The target is a bacterial toluene tolerance protein.

Target sequence: MFRAVLTLIVSLFCIQVQAETVDSKNPYNMIQVVADKTFKRFHADKAKIDADANHLKVIVREELMPYVDYKYASYKVLGQYLKETSEDERNRFVEAFEGYLVTTYAQAFTEYTNQTVEYAPAVDFKDEKIVDVNVRIIESGRPPIKLLFKARRLKDDSWKAFDLVAEGVSLLQSKQSEITGLIRQKGIEQVIVMLNEKAATSVTKGTKAAAN

Starting binder sequence: EDFYARLRRRFLRRLERYSDNDETRRLLYRLFRYLYDNGYYLLFFLLFIFPDNFTIDTLQSIQDQLDHGDDDDDDDDYDYYDYYADKYDDDYDQ

A model of the two together, with the target as the first chain:
């Protein structure tokens, strides 16, 4: 009964969300419309995805990556090693990290099964450099999943997302710990190679192929 | 069978396959049980999807954030990384 009412409310939110042009000067609109367009694209391209899951990389690159500040995220991930990098190393790391994100997001979306998304109301962002956009993922028969997207304002007054906080854990901070640890052990060149290899990995439907 | 019990079993089986470090495996088991027992379902699910992306440093970072609360002050080093993003912008002259 409580869940039935919540499900109805969430369904109405999803129905009300229209296929609008993304307003990148409003971080709440950006995240909501980009997510909705991406999910609509998953449905529209279902046959292509079923034939070749790597089509998810195309969708991620076209629909998500323009609104992700992967350069800023890359530099945070480099952490203490950023100041020790050459311009060439930084550029190659950024490119490798971007490719890694595309493959990672594409692989995560193989688990999409028509979950619905509930967006917290927008808050006044006029004077903010960073906003937190709270989101809940709803799937029938499972507890809601709490997400928090962090978006930052760029100099042209547009916004891009740069971090995802899942249930109180910053994925960016965790990735920084991983990458700085790997740089300490193997050096930045080997980490760039590793990221490019992960970026080139083919997407497999669900986790079934990985079990072999 | 309960969804999380099934997921737990698959995760533990998968973890055995991908971890050859006893300390890393032990940390994964403890963190996995902690996430399951405390209802951190997305993190629990991410461990299932991306087992190859977890090093000991990743696991320690997740645990530290859960233990201490996320005191990630975005303002502590924001200007530092923002400066680098502007300074090394390849696309500034389009």
């Amino acid at each position: 009964m409580f869940r039935a009412v919540l499900t109805l409310i969430v369904s109405l939110f999803c129905i009300q969300v229209q296929a609008e042009t993304v307003d990148s000067k409003n971080p709440y609109n950006m995240i909501q419309v980009v997510a909705d367009k991406t999910f609509k694209r998953f449905h529209a391209d279902k046959a292509k995805i079923d034939a070749d899951a790597n089509h998810l990389k195309v969708i991620v690159r076209e629909e998500l990556m323009p609104y992700v500040d992967y350069k800023y995220a890359s530099y945070k991930v480099l952490g203490q090693y950023l100041k020790e990098t050459s311009e060439d190393e930084r550029n190659r790391f950024v490119e490798a990290f971007e490719g890694y994100l595309v493959t990672t997001y594409a692989q995560a979306f193989t688990e999409y099964t028509n979950q619905t998304v509930e967006y917290a109301p927008a808050v006044d962002f006029k004077d903010e450099k960073i906003v937190d956009v709270n989101v809940r993922i709803i799937e029938s028969g499972r507890p809601p999943i709490k997400l928090l997207f962090k978006a930052r304002r760029l100099k042209d007054d547009s916004w891009k997302a740069f971090d995802l906080v899942a249930e109180g854990v910053s994925l960016l901070q965790s990735k920084q710990s991983e990458i700085t640890g790997l740089i300490r052990q193997k050096g930045i060149e080997q980490v760039i190679v590793m990221l490019n290899e992960k970026a080139a990995t083919s997407v497999t439907k669900g986790t079934k192929a990985a079990a072999n | 069978e309960d969804f999380y019990a099934r997921l737990r079993r698959r995760f533990l089986r998968r973890l055995e396959r991908y971890s050859d470090n006893d300390e890393t495996r032990r940390l994964l088991y403890r963190l996995f049980r902690y996430l399951y027992d405390n209802g951190y379902y997305l993190l629990f699910f991410l461990l299932f999807i991306f087992p190859d992306n977890f090093t000991i440093d990743t696991l320690q970072s997740i645990q530290d954030q859960l233990d201490h609360g996320d005191d990630d002050d975005d303002d502590d080093d924001y200007d530092y990384y923002d400066y680098y993003a502007d300074k090394y912008d390849d696309d500034y002259d389009q």

All structures and binding effects described here are predicted by computation, not measured.

## Candidate 1: L43K+D72N

L43K+D72N leaves predicted binding about the same. Binder L43, in helix 3, lies against the target's E167 and V169 and hydrogen-bonds to E167 through its backbone, whereas lysine finds no lasting partner. The loop change at position 72 gives up only a faint contact with target Q173. A new hydrogen bond from binder S61 to target S177 may help offset these losses. The starting sequence remains the working design.

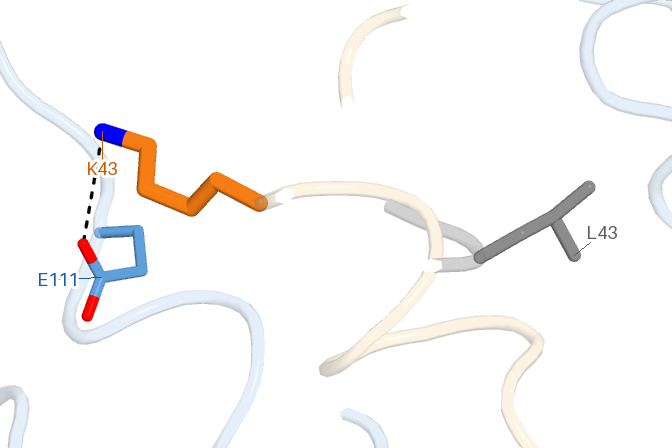
L43K is shown near target E111, with the old binder laid onto the new pose, the old side chain gray, the new one orange and target residues blue. Here and below, any dashes link polar atoms that lie close in one sampled model; only those that persist from model to model count as bonds in the text.

## Candidate 2: Y4E+L42I

With Y4E+L42I, predicted binding is stronger. Position 4, in helix 1, has no steady target contact before or after. In helix 3, L42 touches the target's I145, L147, A166 and E167, while isoleucine retains only I145. Further along, binder F50 gains contact with target L171, D52 with K198, and N53 with E178. The benefit may come from this redistribution of contacts, but it cannot be assigned to either change. Both enter the working design.

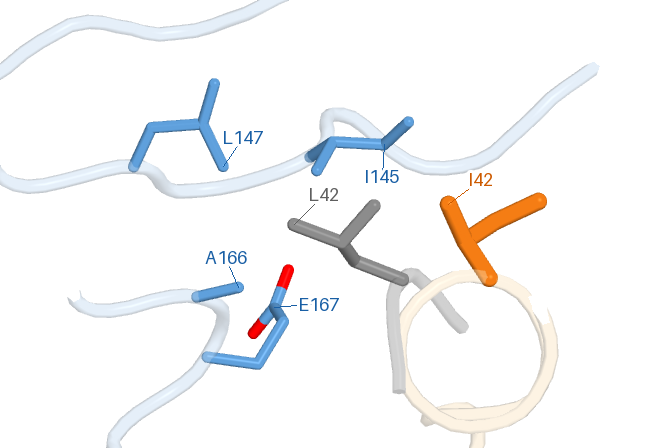
L42I is shown with target I145, L147, A166 and E167.

## Candidate 3: Q65L

Q65L is predicted to weaken binding greatly. Binder Q65, in helix 4, rests against the target's V169 and Q173 and hydrogen-bonds to the backbone of S170. Leucine is similar in size but cannot make that bond, and the candidate has no reliable bound arrangement. The glutamine amide therefore probably helps fix this helix in place. Q65 is retained.

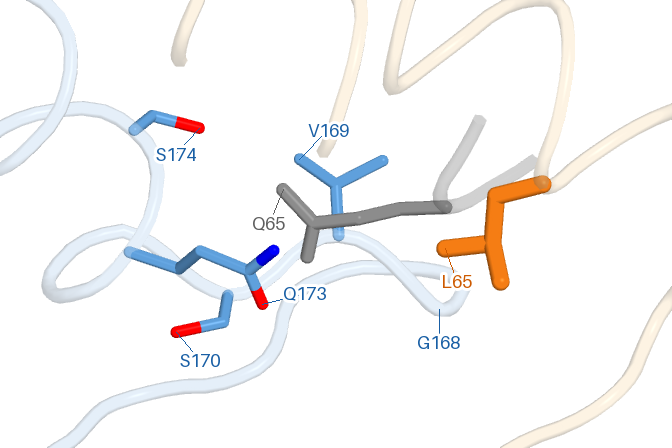
Q65L, laid onto the earlier design's pose, is shown with target V169, S170, Q173 and S174.

## Candidate 4: L66G+D90E

The modelled interaction gets much weaker with L66G+D90E, and the binder can no longer be placed with confidence. Binder L66 covers the target's V169, while the loop residue D90 has no consistent partner. Glycine removes a hydrophobic contact and tends to destabilize helices, making it the likelier cause, although the changes are not tested separately. Neither is kept.

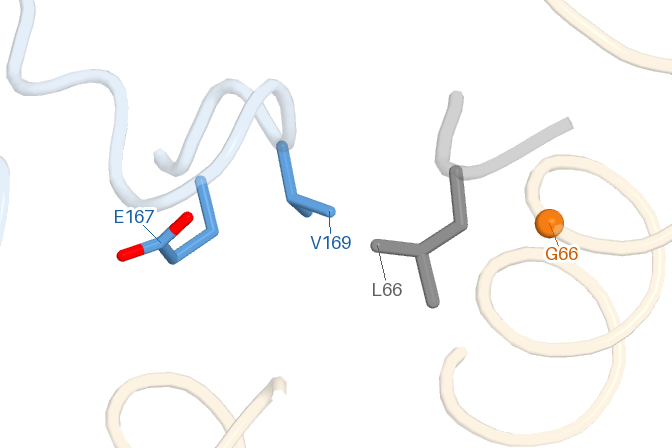
L66G is shown with target E167 and V169.

## Candidate 5: L43Y+D70Q

The predicted effect of L43Y+D70Q is negative. Binder L43 sits against the target's A166, E167 and V169, and the loop residue D70 only grazes G168 and Q173. The candidate's placement is too uncertain to give new contacts. A rigid tyrosine ring may fit poorly where a flexible lysine was tolerated, but D70Q could also contribute. The working design stays as it is.

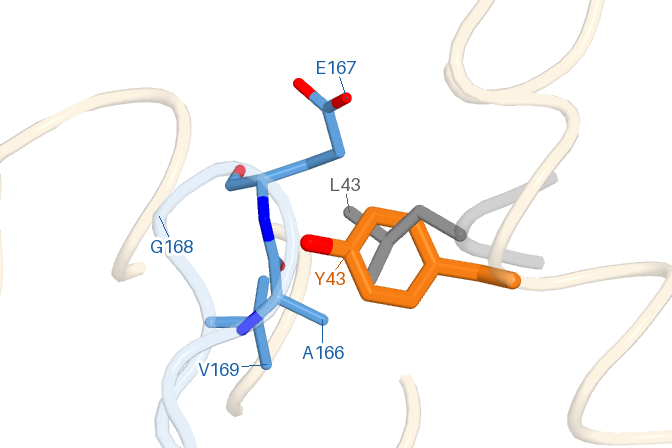
L43Y, laid onto the earlier design's pose, is shown with target A166, E167, G168 and V169.

## Candidate 6: S61E+Y88F

S61E+Y88F makes no clear difference to predicted binding. In helix 4, binder S61 hydrogen-bonds to target S177, and the longer glutamate bonds to Q173 instead while still touching S177. In helix 5, phenylalanine preserves the contacts of Y88 with target Y75 and R90 and adds L82. One polar bond replaces another and the ring remains, which plausibly explains the even result. Neither change is adopted.

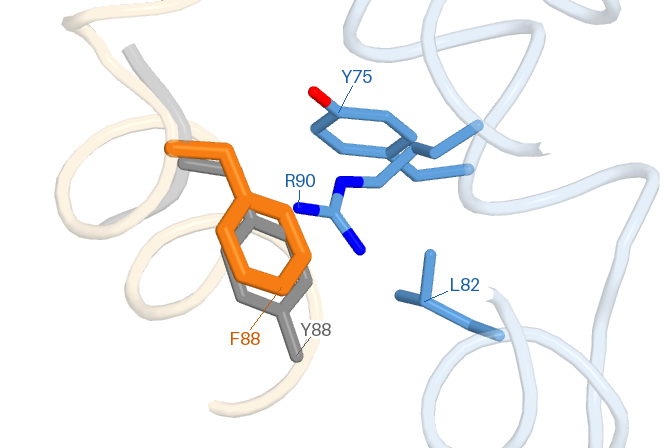
Y88F is shown with target Y75, L82 and R90.

## Candidate 7: R17Q+Y41M

Predicted binding is essentially unchanged by R17Q+Y41M. Position 17, in helix 1, makes no persistent target contact as arginine or glutamine. Binder Y41, in helix 3, only brushes the target's R142, and methionine loses even that. Both positions appear peripheral in this design, and the original residues stay.

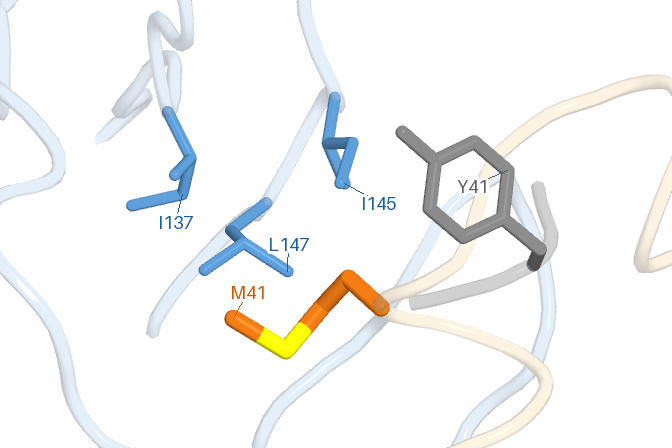
Y41M is shown near target I137, I145 and L147, with the old binder laid onto the new pose.

## Candidate 8: D70W

D70W has a roughly neutral predicted effect. Where the binder's aspartate only skims the target, tryptophan spreads over its K150, V165, G168 and S170. The binder also shifts, so that L43 loses target A166 and E167, and D52 loses K198. The surface buried by the large ring seems to be paid for elsewhere, and the change is set aside.

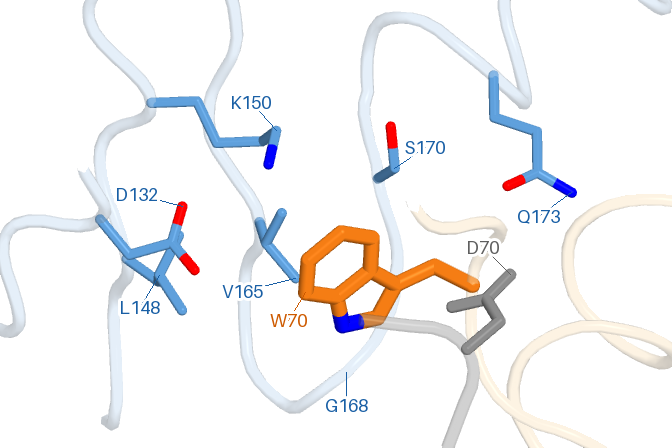
D70W is shown with target K150, V165, G168, S170 and Q173.

## Candidate 9: Y41V+Q65K

For Y41V+Q65K, predicted binding is far weaker, with no dependable model of the complex. Binder Y41 has only its marginal contact with target R142, and its earlier replacement was tolerated. Suspicion thus falls on losing Q65 and its bond to the target's S170 backbone. Lysine can donate hydrogen bonds, but its charge and reach differ from those of glutamine. Valine, which suits helices poorly, may add to the loss. Both changes are dropped.

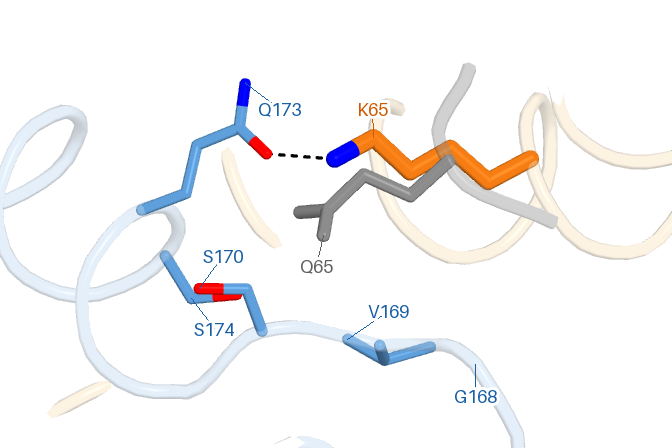
Q65K is shown with target V169, S170, Q173 and S174.

## Candidate 10: Y40K

Y40K is predicted to strengthen binding. Binder Y40, in the loop before helix 3, leans on the target's E167, whereas lysine makes only light contact with it. Packing does not explain the gain. A positive charge near the glutamate may do so, since electrostatic attraction does not require close contact. K40 joins the working design.

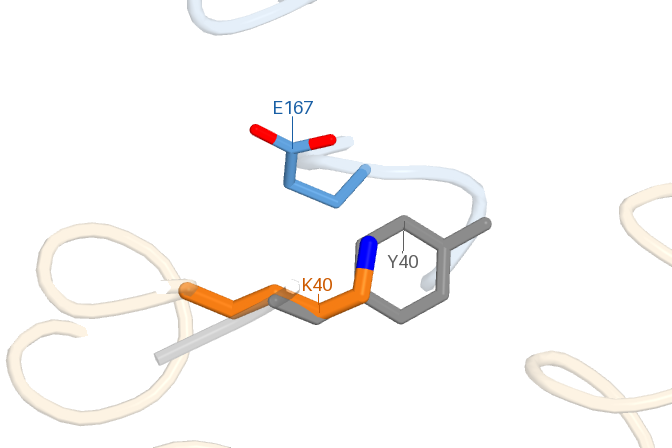
Y40K is shown with target E167.

## Candidate 11: K40N

The modelled interaction gets weaker with K40N. Asparagine sits closer against target E167 than lysine does, but it carries no charge. Binder F3 also loses contact with target E111, and D74 loses a salt bridge to K76. Tyrosine and asparagine both contact E167 and both fare worse than lysine, which suggests that charge matters more than packing here. K40 stays.

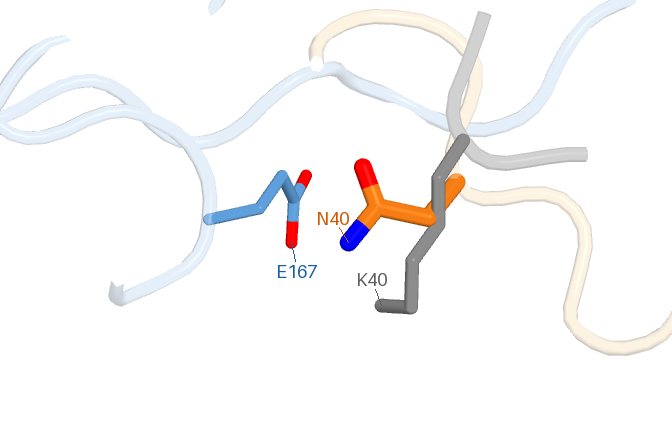
K40N is shown with target E167.

## Candidate 12: I42L+T58A

I42L+T58A is about level with the working design in predicted binding. The restored leucine trades the target's I145 for A166, E167 and V169, while binder L43 loses E167 and V169 as the binder shifts. Position 58, in helix 4, only lightly touches target S174 and E178 as either threonine or alanine. Contacts seem to be exchanged with no net gain, so isoleucine may not be essential at position 42. Neither change is carried forward.

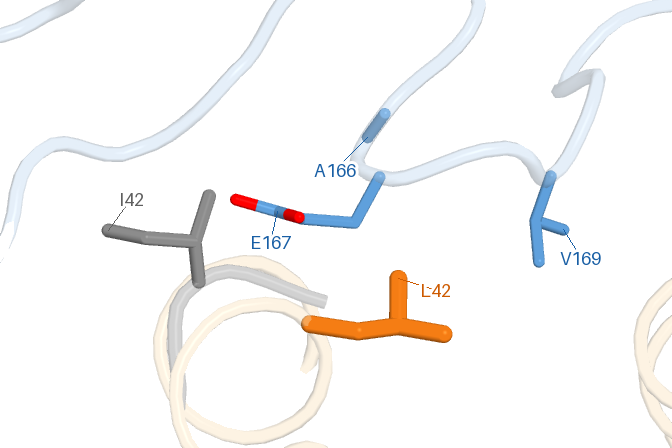
I42L is shown with target A166, E167 and V169, with the old binder laid onto the new pose.

## Candidate 13: F45Y+P51F

With F45Y+P51F, predicted binding is much stronger. In helix 3, tyrosine keeps the contacts of F45 with the target's A108 and E111 and adds hydrogen bonds to the backbone of Q107 and A108. In the following loop, P51 only grazes target Y100, K175 and E178, whereas phenylalanine lies firmly against S174, K175 and E178.

The added hydroxyl likely anchors a ring that already fits, and the new phenyl ring can cover the nonpolar stretches of the target's lysine and glutamate. Their separate contributions are unknown. Both changes pass into the working design.

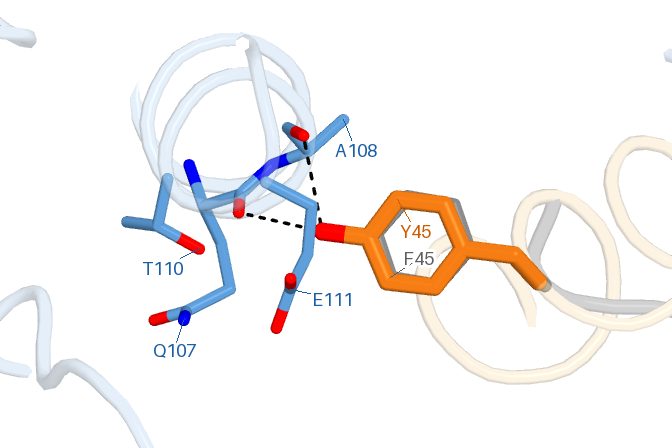
F45Y is shown with target Q107, A108, T110 and E111.

## Candidate 14: Y78W

Y78W neither strengthens nor weakens predicted binding appreciably. Binder Y78, in helix 5, touches the target's Y72, K129, I130 and R152 and hydrogen-bonds to R152. Tryptophan keeps only K129 and I130, and binder D79 loses its salt bridge to K129. These losses do not account for the level outcome, though the larger ring may partly compensate. Y78 is retained.

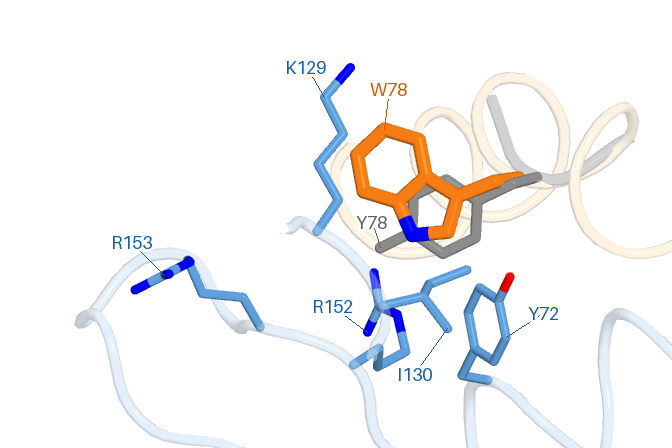
Y78W is shown with target Y72, K129, I130 and R152.

## Candidate 15: A85L+Y88F

Predicted binding holds steady with A85L+Y88F. In helix 5, binder A85 touches only the target's Y75, and leucine extends to K71 and Y72 as well. F88 meets the same target residues as Y88, namely Y75, L82 and R90, again suggesting that this hydroxyl is dispensable. The extra hydrophobic contact brings no evident benefit, and neither change is kept.

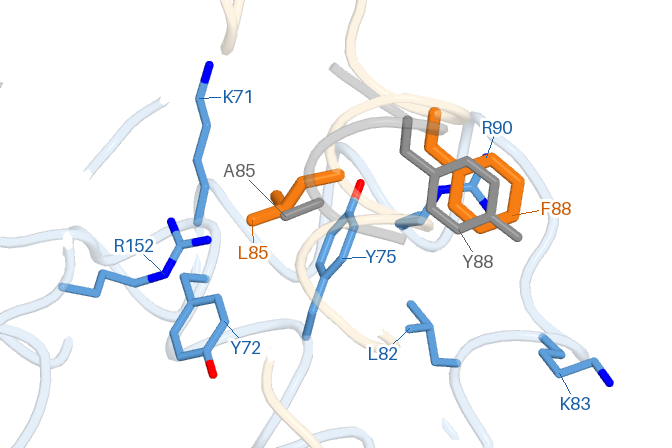
A85L+Y88F is shown with target K71, Y72, Y75, L82 and R90.

## Candidate 16: Y45D

The predicted effect of Y45D is negative. The binder loses the ring that covers target A108 and E111, along with the hydrogen bonds to the Q107 and A108 backbone. Aspartate gains a hydrogen bond to target Y112 but brings a negative charge close to E111. Lost packing and repulsion probably both contribute, so this does not isolate the value of the hydroxyl. Y45 stays.

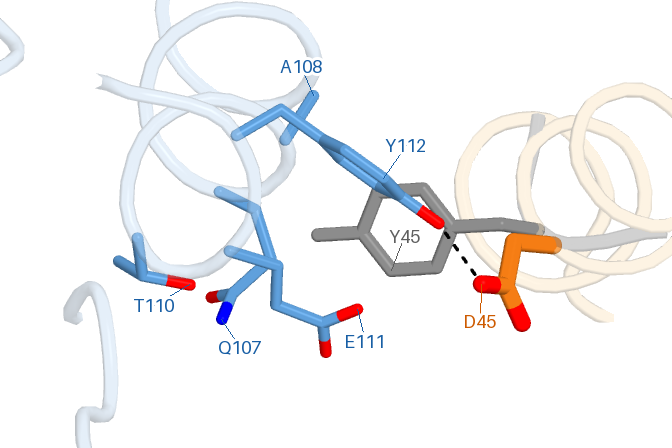
Y45D is shown with target Q107, A108, E111 and Y112.

## The final design and what the target favors

The best design is candidate 13, which carries Y4E+Y40K+L42I+F45Y+P51F. Its predicted binding is much stronger than that of the starting binder, and its interface is modelled with confidence.

Final binder sequence: EDFEARLRRRFLRRLERYSDNDETRRLLYRLFRYLYDNGKYILFYLLFIFFDNFTIDTLQSIQDQLDHGDDDDDDDDYDYYDYYADKYDDDYDQ

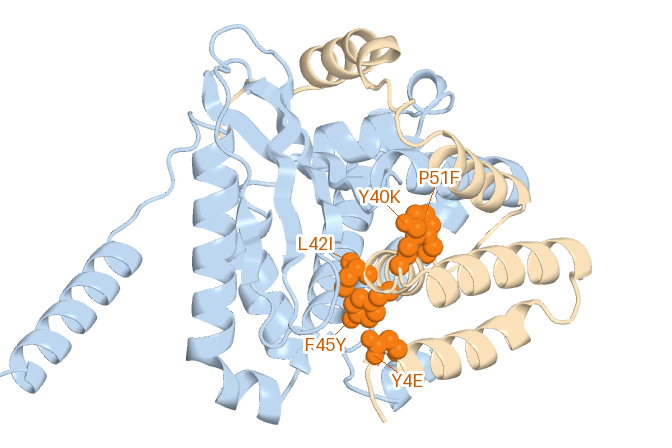
The final complex is shown with the target pale blue, the binder pale orange and the side chains that differ from the start as orange spheres.

The predictions favor glutamine at binder position 65, bonded to the target's S170 backbone, with hydrophobic neighbors at 62 and 66 covering V169. They also favor the pairing of tyrosine at 45, bonded to the target's Q107 and A108 backbone, with phenylalanine at 51, against S174, K175 and E178. Position 40 does best with a positive charge, and in the final model K40 forms a salt bridge with target E167. Binder E4 likewise pairs with target R142, although its effect is never isolated. Position 42 accepts either isoleucine or leucine.

Helix 5 supplies a further broad patch. Its aromatic residues at 78, 81, 84 and 88 cover the target's Y72, Y75 and L82, while nearby binder aspartates pair with target K71, K76, K129, R152 and K155. Larger side chains at 78 or 85, or in the loop at 70, bring no predicted gain.

The predictions argue against replacing binder Q65, placing an acid at 45 beside target E111, or removing the charge at 40. Glycine at 66 and tyrosine at 43 also look unfavorable, with less certainty because each is tested alongside another change.